# Substitutions in a minibinder against a heme NO-binding domain

The target was a heme NO-binding domain-containing protein from Gammaproteobacteria.

Target sequence: MYGLINKSLKAMITENHGADCWNKIFEASGVSVDSFVSMQQYDDQVTYALVGAASEQLNASPAECLDAFGYYWATVVAPESYGLLLDSTGSNLLEFLQHTNDLHDRITSTFIGYTPPYFEVSNNDNRVALRYESKREGLTPFVIGVIKGLAKRFGSTLTFEPVEKVQVSQGETSVIHFVIH

Starting minibinder: QEFFPDNPFESLMLGFMLIMAEKGDYSMIAALIKTMSKEDRKVFKEFLEEHAHIDEDIRIILRILKEVDQ

Computed backbone of the complex, before any changes:
């Protein structure tokens, strides 16, 4: 995963629970370095080890940790790093989410054979289905947290419905259902 | 394997820059690059150099990045 994820996880834990809590989580994780470069790729086990250690130290499930992290990412990290993108992409949550299909299509049209983590947004009368596909497992709670944080940014109120898990041989495919009020 | 961001939200930044390059909005691309740390620009530059042969819009983004770094 990119170092922005690990760097943002460190920042969230430090801000919400203090540096001593971060140091305990870092030590418990067995990760060798805690200085992350946002655009650098790191082994996925770095992120999973940090989430696992955070789950243990904070007495929260891994899913609860990832949801909180996705929310922090959307409300703190993304505005700082991608504020111009967020401001340019849409005036409301639905418009922003629908525009992301075009951005994804532009990437896949340029890089033939590239299989990024995929999301596709459909809407029917403010009932939204976000299809999330990744070669990684266990990150659906993070995506839900990001959606919650984006909703706060755009001033939208959401009601989440049960996640539809799609059976796949490898990775994860989830359909995240919510109503925009 | 492939260099592309595995975070779906990070890949949106590259997609946006490619659309801006296609539309000729070079000032927006420069503004986004200026929000990146020097460490992040170095990694991104290496990525753009590796893929510069694929697409003219990648070459445009790389040129803008080099100008910002000066």
């Amino acid at each position: 995963m990119y170092g922005l994820i690990n760097k943002s996880l460190k920042a969230m834990i430090t801000e919400n629970h203090g540096a001593d809590c971060w140091n305990k989580i870092f030590e418990a994780s067995g990760v060798s370095v805690d200085s992350f470069v946002s655009m650098q790729q790191y082994d996925d086990q770095v992120t999973y080890a940090l989430v696992g250690a955070a789950s243990e130290q904070l007495n929260a499930s891994p899913a609860e940790c990832l949801d909180a992290f996705g929310y922090y990412w959307a409300t703190v990290v993304a505005p700082e790093s991608y504020g111009l993108l967020l401001d340019s992409t849409g005036s409301n949550l639905l418009e922003f989410l629908q525009h992301t299909n075009d951005l994804h299509d532009r990437i896949t049209s340029t890089f033939i054979g590239y299989t990024p983590p995929y999301f596709e947004v459909s809407n029917n009368d403010n009932r939204v289905a976000l299809r999330y596909e990744s070669k990684r497992e266990g990150l659906t709670p993070f995506v839900i947290g990001v959606i919650k944080g984006l909703a706060k940014r755009f001033g939208s109120t959401l009601t989440f419905e049960p996640v539809e898990k799609v059976q796949v041989s490898q990775g994860e495919t989830s359909v995240i259902h919510f109503v925009i009020h | 394997q492939e260099f592309f961001p595995d975070n779906p939200f990070e890949s949106l930044m590259l997609g946006f820059m490619l659309i801006m390059a296609e539309k000729g909005d070079y000032s927006m691309i420069a503004a986004l690059i200026k929000t990146m740390s020097k460490e992040d620009r170095k990694v991104f530059k290496e990525f753009l150099e590796e893929h510069a042969h694929i697409d003219e819009d990648i070459r445009i983004i790389l040129r803008i990045l080099k100008e910002v770094d000066q």

Binding was never measured, and every structure and outcome described here is a computational prediction.

## Candidate 1: D55N

The D55N variant was predicted to keep about the affinity of the starting design, which remained the template (the best design so far). Binder D55, in a loop, had formed a salt bridge with target R106 and a hydrogen bond with target T110. Neutral asparagine lost both but still touched T110. The bridge appeared dispensable, perhaps because binder E22 and D57 also paired with R106.

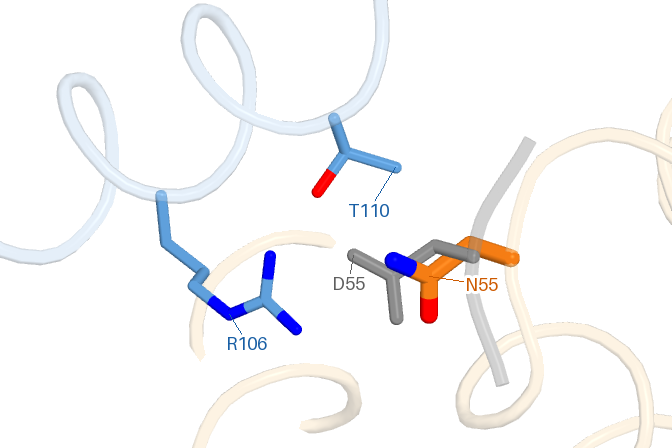
D55N near target R106 and T110, with the old side chain in gray, the new one in orange and target residues in blue. These views use one predicted model apiece and draw its polar contacts as dashes; the text follows the consensus of the predictions, so the two can differ.

## Candidate 2: P5M and E10W

With P5M and E10W, the binder was predicted to bind more strongly, and this candidate became the template. In the N-terminal loop, P5 had touched target Y2 and made a backbone hydrogen bond to Y114, whereas methionine lay against target I107 and Y114. In helix 1, position 10 traded its contact with target Y2 for one with M39. Both new side chains plausibly suited these hydrophobic neighbors, but their contributions could not be separated.

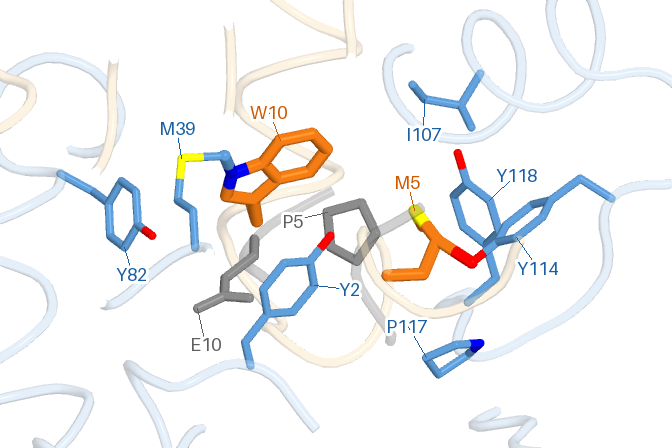
P5M and E10W among target Y2, M39, Y82, I107 and Y114.

## Candidate 3: V43A and I58V

The predicted effect of V43A with I58V was essentially no change, and the template stood. In helix 3, alanine kept valine's contact with target M39 but lost Q40. In helix 4, isoleucine had rested against target F111, whereas valine only grazed T110 and F111. The interface apparently tolerated smaller side chains at these positions.

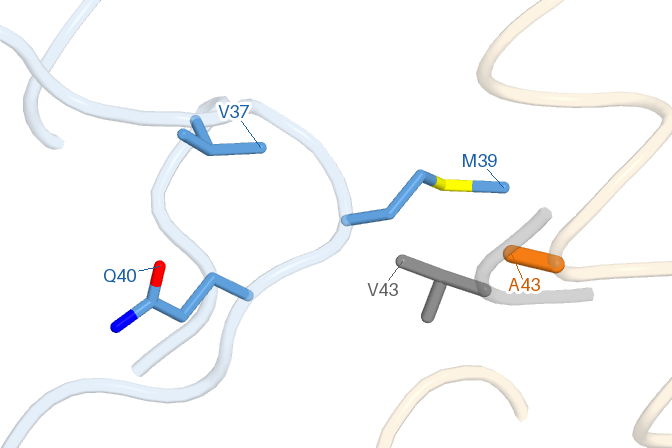
V43A beside target V37, M39 and Q40.

## Candidate 4: S11Y

In the model, S11Y looked like neither an upgrade nor a downgrade and was not retained. Serine in helix 1 had scarcely reached target I107. Tyrosine hydrogen-bonded to target H104 and lay against H104, P116 and P117. Although aromatic rings often stack well with proline, the added contacts brought no predicted benefit, for reasons the structure left unclear.

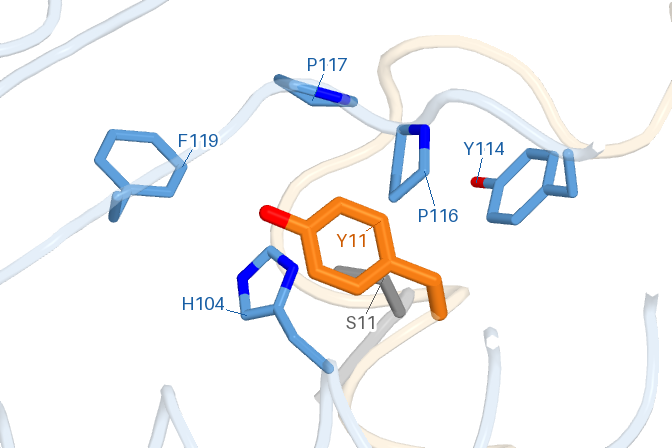
S11Y with target H104, Y114, P116, P117 and F119.

## Candidate 5: M36L

The M36L variant was expected to match the template in affinity and was set aside. This loop methionine had only brushed target M39, and leucine made no consistent contact with the target. Exchanging hydrophobic residues at so peripheral a position probably left little to gain or lose.

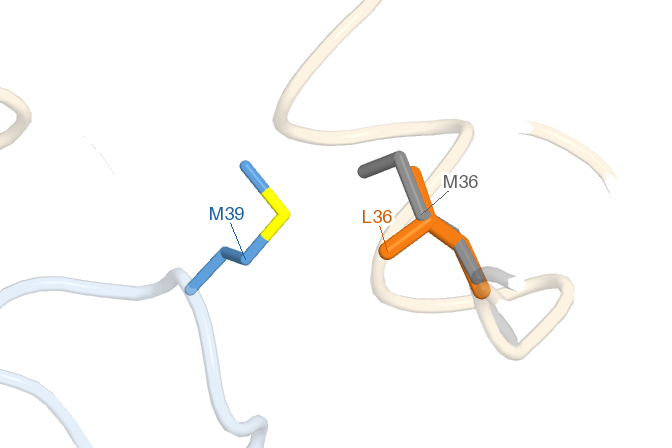
M36L near target M39.

## Candidate 6: L18R

Given L18R, the binder was predicted to bind far less strongly, and the substitution was dropped. Leucine in helix 1 had rested against target R106 and T110. The arginine variant could not be placed reliably on the target, so its contacts were unknown. A likely explanation was that it replaced a useful nonpolar side chain with a charged one, which R106 could also repel.

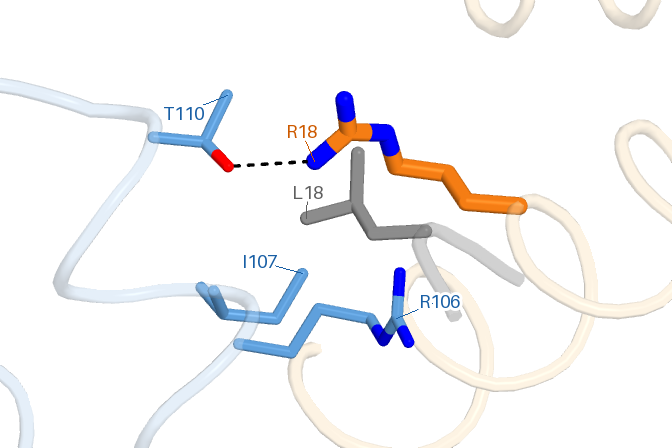
L18R with target R106, I107 and T110.

## Candidate 7: E2N

For E2N, the computed result was no appreciable change in binding, and the template was kept. Near the binder's N-terminus, glutamate had made only glancing contact with target K135, and asparagine did the same with target Q41. Elsewhere, binder F3 reached target M39 and Q40, and binder W10 hydrogen-bonded to target Y82, without net benefit. The charge at position 2 seemed to matter little.

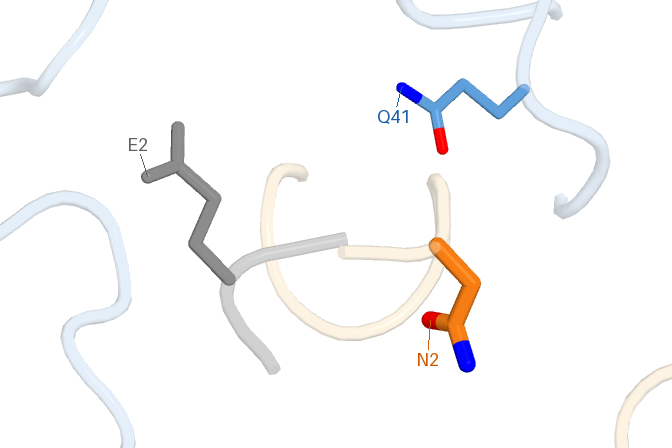
E2N near target Q41, with the old binder overlaid on the new pose.

## Candidate 8: D6E

When modelled, D6E looked about even with the template and was not adopted. Aspartate in the N-terminal loop had touched target Y2 and formed a salt bridge with R136. The longer glutamate bridged to both K135 and R136 and made a backbone hydrogen bond to target Y114, but lost Y2. These changes may have offset each other, particularly since exposed salt bridges often contribute little.

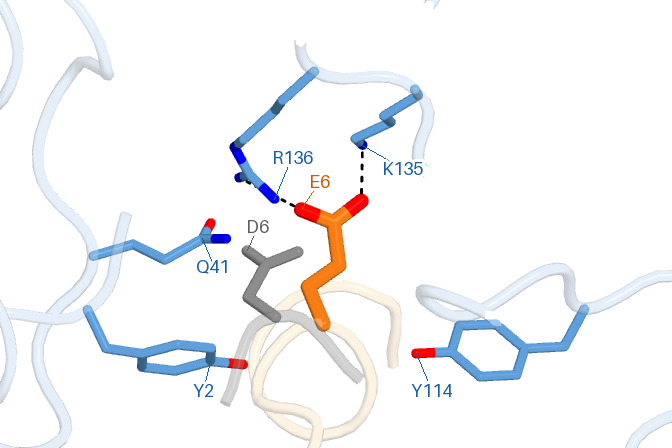
D6E among target Y2, Y114, K135 and R136, with the old binder overlaid on the new pose.

## Candidate 9: F9I

The F9I variant was predicted to hold roughly the template's affinity and was not carried forward. Phenylalanine in helix 1 had nestled against target W73, Y82 and V146. Isoleucine retained W73 and Y82 but fell short of V146, while binder M13 gained contact with target L85. This hydrophobic site evidently accepted an aliphatic side chain in place of a ring.

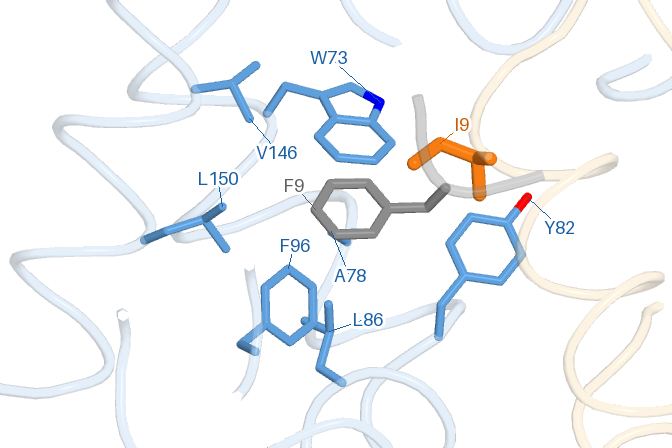
F9I among target W73, A78, Y82, L86 and V146.

## Candidate 10: Q1S and L18E

With Q1S and L18E, the binder was expected to bind less strongly, so the template stayed. Neither residue at position 1 touched the target consistently. E18 preserved leucine's contacts with target R106 and T110, adding a salt bridge to the former and a hydrogen bond to the latter. These bonds may not have repaid the cost of removing a charged group from water. Together with L18R, this suggested that position 18 preferred a nonpolar residue, although Q1S could have contributed.

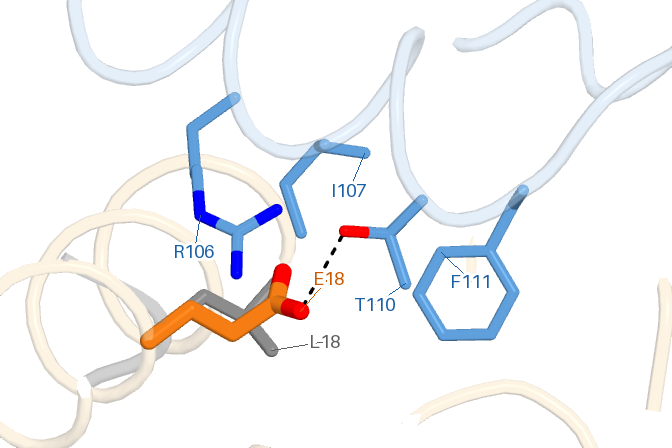
L18E beside target R106, I107, T110 and F111.

## Candidate 11: W10A and D40M

The prediction for W10A with D40M was a large gain in binding, and this candidate became the template. W10 had contacted target M39, while D40 in helix 3 had touched target S38 and M39 and hydrogen-bonded to their backbone. Both A10 and M40 instead met target Y82. Binder F3 now reached target M39, and binder M5 reached target P116.

Removing the bulky tryptophan may have made room for methionine, while removing the aspartate spared a charge near nonpolar surface. Neither substitution was tested alone, so the gain belonged to the pair.

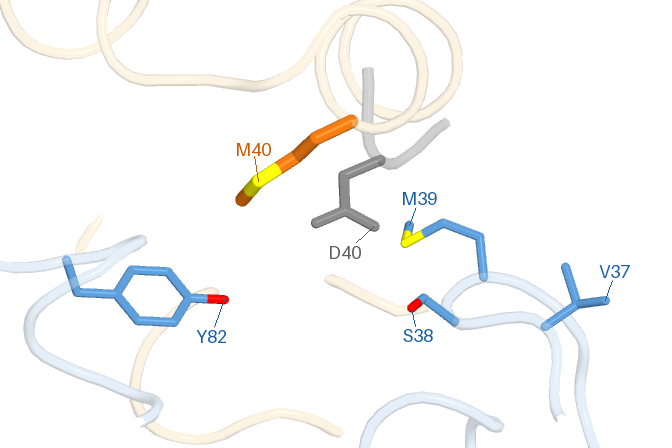
D40M with target V37, S38, M39 and Y82.

## Candidate 12: M5K and L12M

Assessed computationally, M5K with L12M looked like a downgrade and was discarded. M5 had lain against target Y114 and P116, whereas lysine only skimmed target P117 and R136. In helix 1, M12 kept leucine's contacts with target T100 and L103 and added F96. Binder Q1 and F3 also lost interactions with target Y2. Exchanging a hydrophobic loop anchor for a positive charge near R136 was a plausible cause, but L12M could not be excluded.

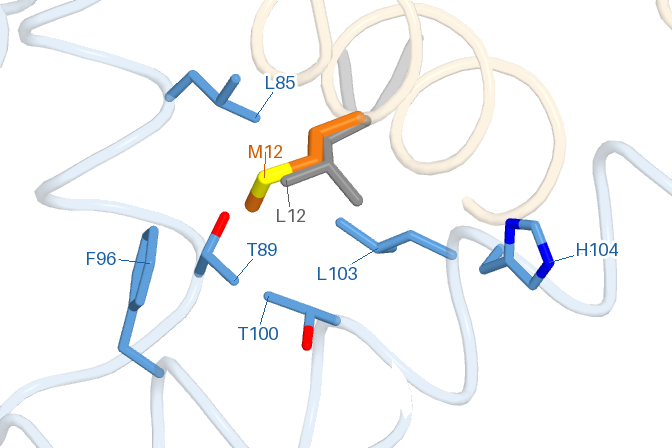
L12M among target L85, F96, T100, L103 and H104.

## Candidate 13: A31Y and E39P

The variant carrying A31Y and E39P was predicted to lose much affinity and was rejected. Position 31 in helix 2 only grazed target L84 before and after, and binder position 39 stayed against target M39. Elsewhere, binder M13 and T35 lost contact with target L85 and L84, respectively. The substituted residues' own contacts did not explain the loss. Proline, which lacks a backbone amide hydrogen, may have distorted helix 3, or tyrosine may have crowded the binder's fold.

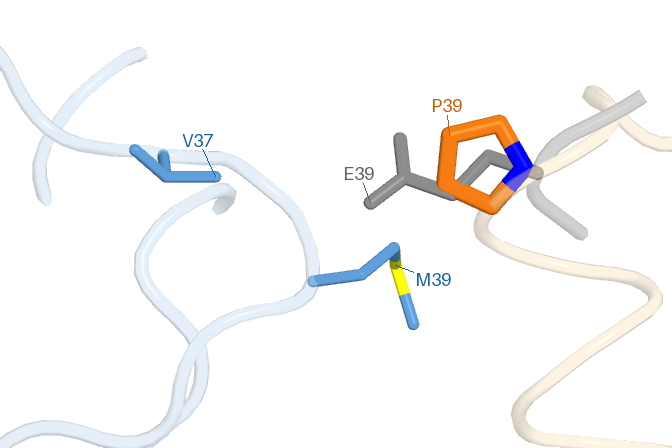
E39P near target V37 and M39.

## Candidate 14: D6E

When D6E was made on the current template, the binder was predicted to bind more strongly, and the substitution was kept. Here aspartate had formed salt bridges with target K135 and R136. Glutamate retained the R136 bridge and gained contact with target Y2. Binder M40 also reached target M39, while binder M5 lost target P116.

The same substitution had been neutral in candidate 8, where it lost Y2 and gained K135. Its value therefore seemed to depend on the surrounding sequence, with Y2 possibly the more useful partner.

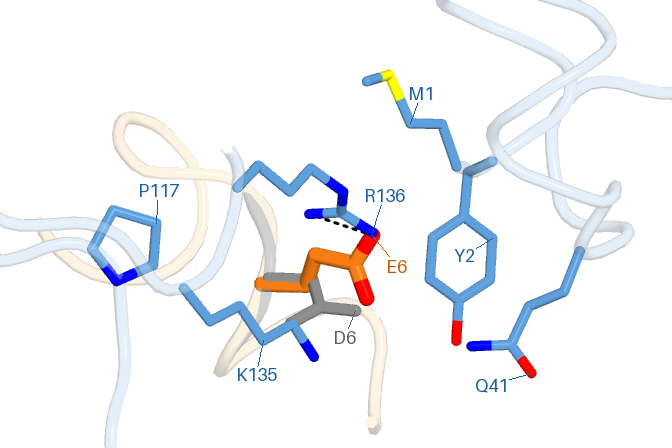
D6E among target M1, Y2, K135 and R136.

## Candidate 15: N7F and D57W

The computed result for N7F with D57W was a loss in binding, and the template stood. Loop residue N7 had lightly touched target W73 and Y82, whereas phenylalanine pressed against target Y2, L4 and M39. However, binder Q1 lost its backbone hydrogen bonds to target Y2 and Q41, and binder E6 lost its contact with Y2. In helix 4, tryptophan gave up D57's salt bridge with target R106 and found no stable partner. Either a displaced loop or the missing bridge could have been responsible.

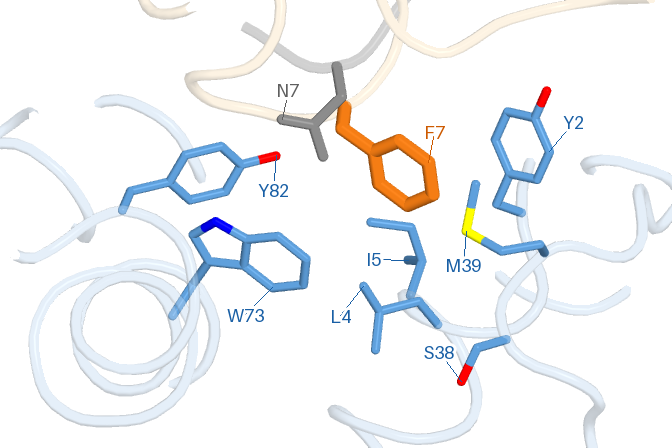
N7F among target Y2, L4, M39, W73 and Y82.

## The resulting design

Candidate 14 was the best overall, with a confidently modelled interface and far stronger predicted binding than the starting design. It carried P5M, D6E, E10A (by way of tryptophan) and D40M.

Final sequence: QEFFMENPFASLMLGFMLIMAEKGDYSMIAALIKTMSKEMRKVFKEFLEEHAHIDEDIRIILRILKEVDQ

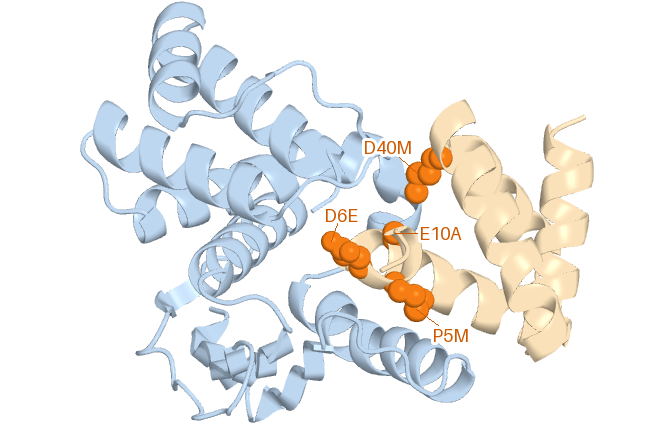
The final complex, with the target in pale blue, the binder in pale orange and side chains that differ from the start as orange spheres.

## What the predictions favored

The predictions favored a largely hydrophobic interface built around binder helix 1. Binder F9 met target W73, Y82 and V146, with isoleucine tolerated in an earlier template. Binder L12, M13, F16 and I19 covered target Y82, L85 and L103, while binder L14, F47 and I58 lay against target F111. The favored designs kept leucine at position 18, beside target R106 and T110, and paired a small A10 with a nonpolar M40 at target Y82.

In the binder's N-terminal loop, the preferred arrangement placed F3 and E6 against target Y2, and hydrophobic M5 against target I107, F111 and Y114. Acidic side chains met the target's arginines: E6 at R136, and E22, D55 and D57 at R106, although the charge on D55 appeared optional.

The predictions argued against either charge at position 18. More tentatively, because they were tested only in pairs, they disfavored M5K with L12M, A31Y with E39P, and N7F with D57W. Added hydrogen bonds and salt bridges did not reliably help, and both substitution pairs that improved predicted binding replaced an acidic residue with a hydrophobic one near target M39 and Y82.